The target was a DUF3310 domain-containing protein from an unclassified Caudoviricetes phage, possibly a single domain of it: MNKDMVNHPSHYNKGKYEVIDVIEDWRLGFSLGNAIKYIARCEHKGNKKQDLEKAMFYVKRFYEKQIQEPLHEEGYNIKLENVLNDWGLSPMLTLSIYYIYRYALGLEHINIMIEVHRLLSIESEKEE

The starting binder was an antibody Fv with heavy and light variable domains: VH: QVQLVESGGGVVQPGRSLRLSCAASGFTISDYHMHWVRQTTGKGLEWVAIITANGGRKYYADSVKGRLTISRDNSKNTLYLQMNSLRVEDTALYYCAREDKLPNSSFLEILIWGQGTMVTVSS VL: DIQMTQSPSTLSASVGDRVTITCRASQSILIILAWYQQKPGKAPNLLIYKASSLHSGVPSRFSGSGSGTEFTLTISSLQPDDFATYYCQQPLDLYTFGQGTRVEIK

The site combined a helical surface, including target Y98, Y99 and R102, with neighbouring loops, among them the stretch from target G106 to H109. The light chain laid aliphatic side chains against target L80, L84, T94, L95 and Y98. The heavy chain hydrogen-bonded to the target backbone at H72, L105 and L107 and formed a salt bridge with target R102.

Binder residues are labelled heavy or light and numbered sequentially along each chain, not by an antibody scheme. All structures and mutational effects here were computed predictions, not measurements.

## Trial 1: light L30I

Light L30, in CDR-L1, rested against target T94, and the mutation moved its branch point closer to the backbone. Predicted binding was essentially unchanged, so the starting design remained the current lead. The isoleucine kept target T94 and also reached target P91 and L95, while light Q27 lost its hydrogen bond to target N85. These changes may have offset each other.

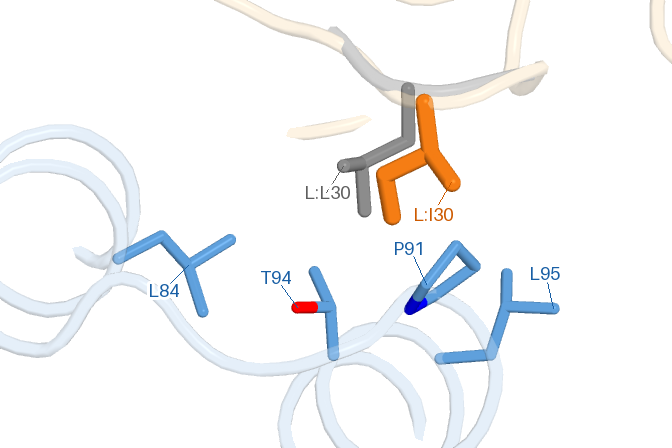
Light L30I, with the old side chain in gray, the new one in orange, and target L84, P91, T94 and L95 in blue. Throughout, dashed lines are the polar contacts of just the one model drawn; a bond that most other predictions lack is treated as absent in the text.

## Trial 2: heavy L108R

Arginine replaced heavy L108, a CDR-H3 residue that only grazed target R102, L107 and E108. The result was a predicted gain, and this variant became the current lead.

The new contacts did not readily explain it. The arginine lay near target R102, another positive charge, while light L92 and D93 picked up contact with target E81. One possibility is that the benefit came from removing a poorly buried hydrophobic side chain from charged surroundings.

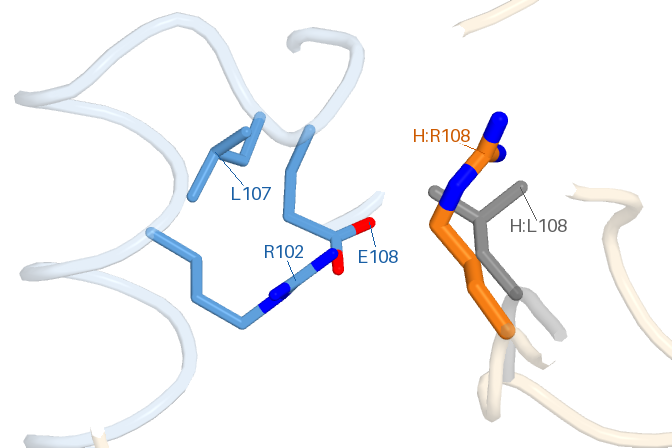
Heavy L108R beside target R102, L107 and E108.

## Trial 3: heavy K101R

Heavy K101, also in CDR-H3, had no consistent contact with the target when it was changed to arginine. The prediction hardly moved, and the lysine stayed. The arginine found no lasting partner either, so exchanging one positive side chain for another probably altered little that the target could sense.

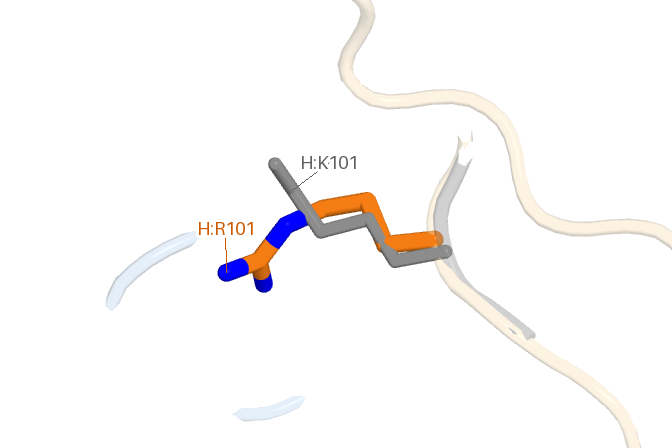
Heavy K101R, with no target residue near enough to be drawn.

## Trial 4: heavy H33N

In CDR-H1, heavy H33 leaned on target L107 and hydrogen-bonded to its backbone. With asparagine there, the design was a better predicted binder, and the mutation was carried forward alongside heavy L108R.

Asparagine preserved the backbone hydrogen bond but gave up the ring's packing. Heavy T52 now lay against target G106 and L107, and light L30 reached target L84. The smaller side chain may have let the target loop settle closer to CDR-H2 while still satisfying its backbone.

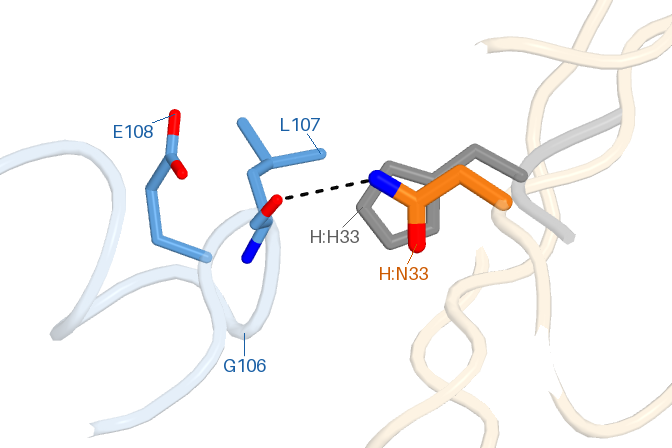
Heavy H33N next to target G106, L107 and E108.

## Trial 5: heavy Y59V

Heavy Y59, in CDR-H2, hydrogen-bonded to the backbone of target L105 and lay against target L105 and L107. Substituting valine brought a large predicted loss, and the current lead kept its tyrosine.

Valine made no stable contact with the target. Other contacts shifted too: heavy I50 met target L107 and light D1 paired with target K79, but heavy F107 left target Y98 and the light chain lost some packing. Short and lacking a hydroxyl, valine presumably could neither span the gap to the leucines nor bond to the backbone.

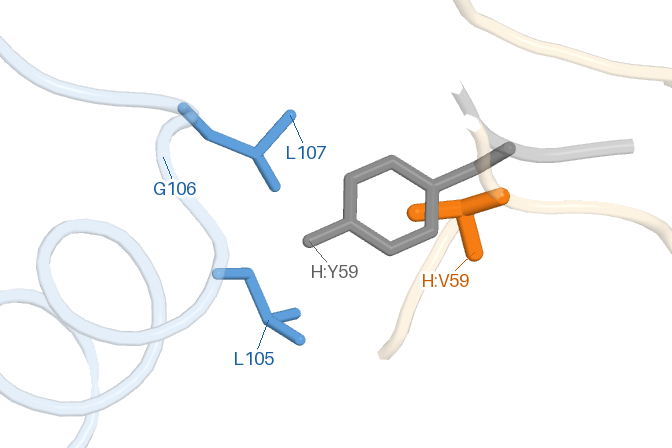
Heavy Y59V with target L105, G106 and L107.

## Trial 6: light P91M

Light P91, in CDR-L3, used its backbone to hydrogen-bond with target Y98. Methionine at this position left predicted binding about level and was not adopted.

The hydrogen bond survived, which probably explains the tolerance, since a main-chain interaction need not depend on the side chain. Some contacts elsewhere disappeared without evident net cost, including heavy F107 with target Y98 and the hydrogen bond from light Y95 to target R102.

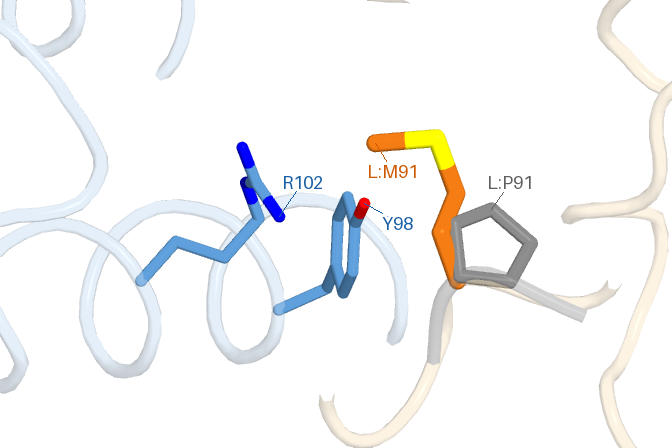
Light P91M near target Y98 and R102.

## Trial 7: heavy S106V

Heavy S106, in CDR-H3, touched target E115 in the current lead and had hydrogen-bonded to target Y99 in the starting design. The valine variant was predicted to bind more weakly and was dropped.

Valine actually touched more of the target, contacting Y99 and I112 as well as E115. It may have been costly to put a branched, nonpolar group beside a carboxylate in place of a small hydroxyl. Whatever the cause, the added packing did not pay for the change.

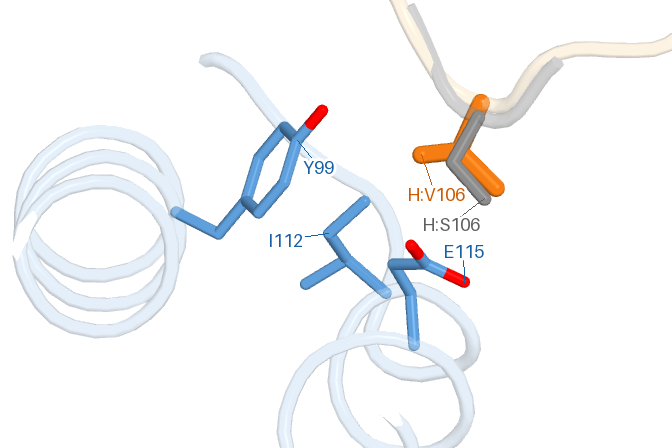
Heavy S106V among target Y99, I112 and E115.

## Trial 8: heavy E99Q and light D93E

Two acidic residues changed together. Heavy E99, in CDR-H3, formed a salt bridge with target R102 and became a neutral glutamine. Light D93, in CDR-L3, paired with target K79 while lying against the like-charged target E81, and was lengthened to glutamate. The double mutant was a far poorer predicted binder, and neither mutation was kept.

Both salt bridges were gone. Heavy Q99 only brushed target R102 and L107. Light E93 still touched target K79 and E81, and hydrogen-bonded to target Y101 and the backbone of target L80. Heavy S106 also lost contact with target E115. Broken charge pairing is a plausible cause, but the loss could not be assigned to either mutation alone.

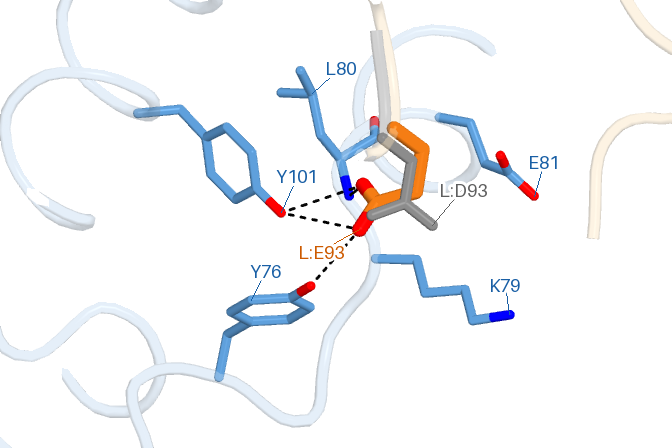
Light D93E with target Y76, K79, L80, E81 and Y101.

## Trial 9: heavy F107L

The ring of heavy F107, in CDR-H3, sat against target Y98. Changing it to leucine produced a predicted loss, so the phenylalanine remained. Leucine contacted target Y99 instead of Y98. Hydrophobicity alone seemed insufficient here, perhaps because a broad, flat ring fitted this pair of tyrosines better than a shorter aliphatic group.

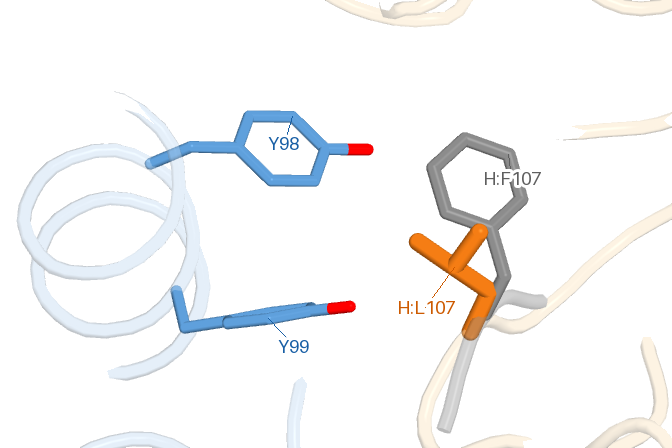
Heavy F107L beside target Y98 and Y99.

## Trial 10: heavy R108S

In the current lead, heavy R108 formed a salt bridge with target E108 while staying close to target R102. Shortening it to serine made no appreciable difference to predicted binding, and the arginine was retained.

Serine scarcely reached either residue, but heavy K101 took over the salt bridge to target E108. That substitution, together with relief of repulsion from target R102, may have covered the loss. It also suggested that the gain in trial 2 did not specifically require arginine.

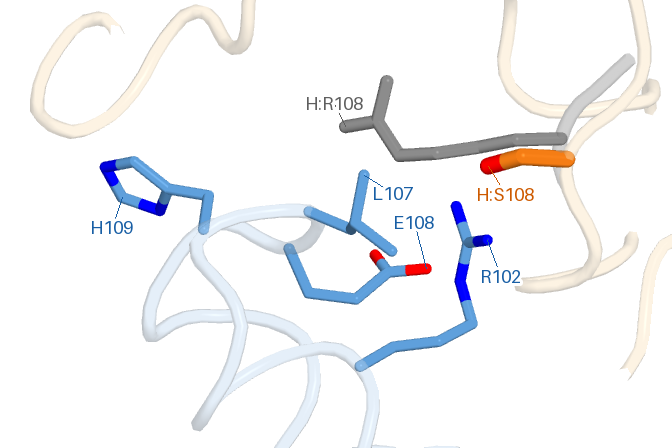
Heavy R108S with target R102, L107, E108 and H109.

## Trial 11: heavy Y59R

Heavy Y59, with its backbone hydrogen bond to target L105 and its packing against target L105 and L107, was next replaced by arginine. This variant was predicted to bind much more weakly and was discarded.

Arginine made only glancing contact with target Y76 and L105, and light Y95 lost its hydrogen bond to target R102. Neither a small hydrophobic residue nor a long, flexible donor had reproduced the tyrosine's contacts. The position probably depended on a rigid ring that both covered the leucines and placed a hydroxyl at the backbone.

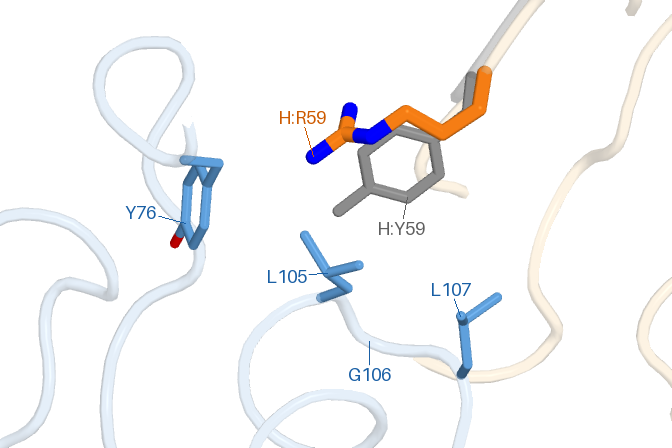
Heavy Y59R near target Y76, L105, G106 and L107.

## Trial 12: heavy N54R and light L30I

Heavy N54, in CDR-H2, hydrogen-bonded to the backbone of target E108 and was changed to arginine. Light L30, then touching target L84 and T94, became isoleucine. The pair was predicted to bind more tightly, and both mutations entered the current lead.

Heavy R54 kept the bond to target E108, added one to the backbone of target Y103, and lay along target Y103 and G106. Light I30 touched only target T94. Because light L30I alone had been neutral in trial 1, the arginine was the likelier source of the gain, though it was never tested alone and the background had changed. Its length and guanidinium group would suit bridging separate backbone carbonyls.

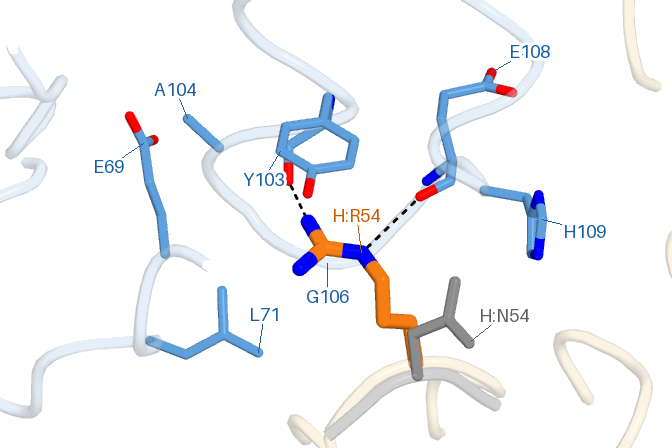
Heavy N54R with nearby target residues including Y103, G106, E108 and H109.

## Trial 13: light S28N

Light S28, in CDR-L1, was only just in reach of target N85. Asparagine gave neither a predicted gain nor a loss, and the serine stayed. The new residue lay against target N85 and hydrogen-bonded to it through both backbone and side chain. Such bonds, if exposed, may do little more than replace bonds to water.

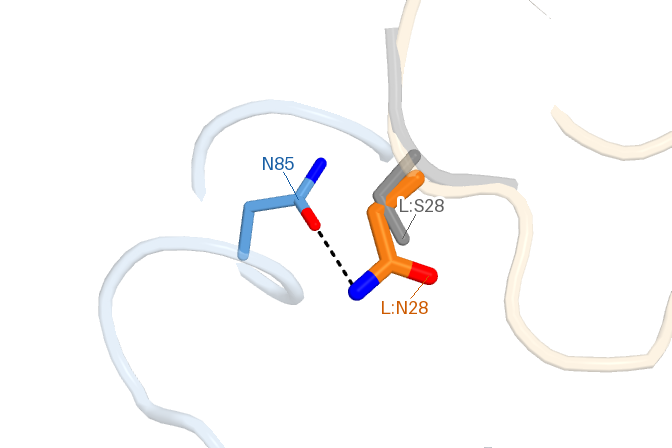
Light S28N beside target N85.

## Trial 14: light S28R

The same light S28, with its marginal contact to target N85, was then changed to arginine. Predicted binding stayed about the same, leaving the current lead in place. Arginine also touched and hydrogen-bonded to target N85. Two quite different side chains had now engaged that residue without benefit, suggesting that it contributed little.

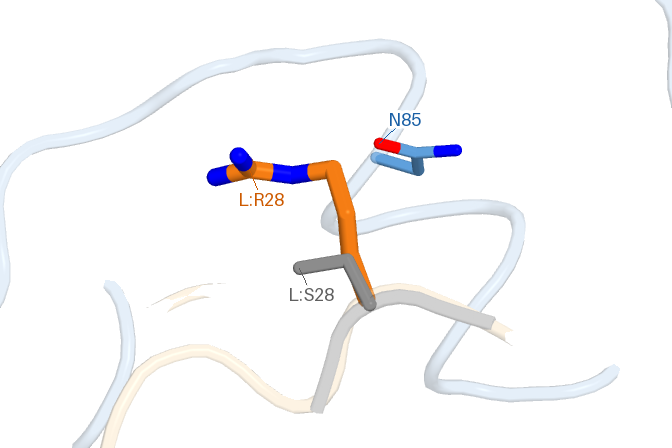
Light S28R beside target N85.

## Trial 15: heavy R108S

Serine was tried again at heavy R108, now with heavy R54 and light I30 present. The arginine at heavy 108 still paired with target E108 and lay near target R102. The change was neutral for predicted binding and was not carried forward.

As before, serine made only faint contact and heavy K101 formed the salt bridge to target E108. Heavy R54 additionally touched target H109. The repeat supported the idea that either basic CDR-H3 residue could serve this glutamate.

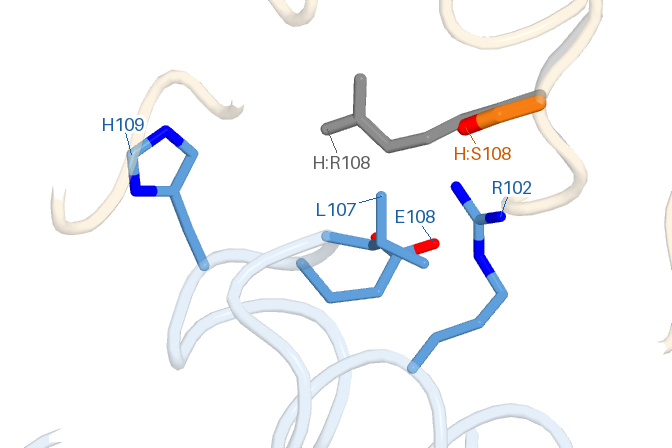
Heavy R108S alongside target R102, L107, E108 and H109.

## The final design

The best design came from trial 12 and carried heavy H33N, N54R and L108R with light L30I. It was a far better predicted binder than the start, and its interface was modelled with confidence.

Its sequence was: VH: QVQLVESGGGVVQPGRSLRLSCAASGFTISDYNMHWVRQTTGKGLEWVAIITARGGRKYYADSVKGRLTISRDNSKNTLYLQMNSLRVEDTALYYCAREDKLPNSSFREILIWGQGTMVTVSS VL: DIQMTQSPSTLSASVGDRVTITCRASQSIIIILAWYQQKPGKAPNLLIYKASSLHSGVPSRFSGSGSGTEFTLTISSLQPDDFATYYCQQPLDLYTFGQGTRVEIK

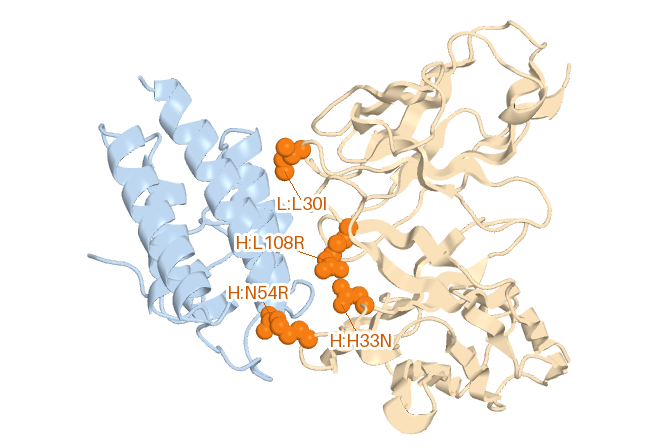
The final complex, with the target in pale blue, the binder in pale orange, and side chains that differ from the start as orange spheres.

## What this target wants

The predictions favored a heavy chain that hydrogen-bonded to the target backbone between Y103 and E108. Tyrosine at heavy 59 had the clearest support, asparagine was preferred to histidine at heavy 33, and arginine probably helped at heavy 54. In CDR-H3, they favored an aromatic ring at heavy 107 against target Y98 and Y99, and a small polar residue at heavy 106. Heavy 108 appeared to prefer a polar side chain to leucine, with arginine and serine about equal.

On the light chain, I30, I32 and L92 supplied aliphatic contacts with target T94, L95, Y98 and L80. The predictions also favored keeping heavy E99 and light D93 opposite target R102 and K79, although these two were only tested together.

The changes to avoid were trading the aromatic residues at heavy 59 and 107 for nonaromatic ones, placing valine beside target E115, and disturbing both of those salt bridges at once. Extra contacts alone were a poor guide, as the added hydrogen bonds to target N85 brought no predicted gain.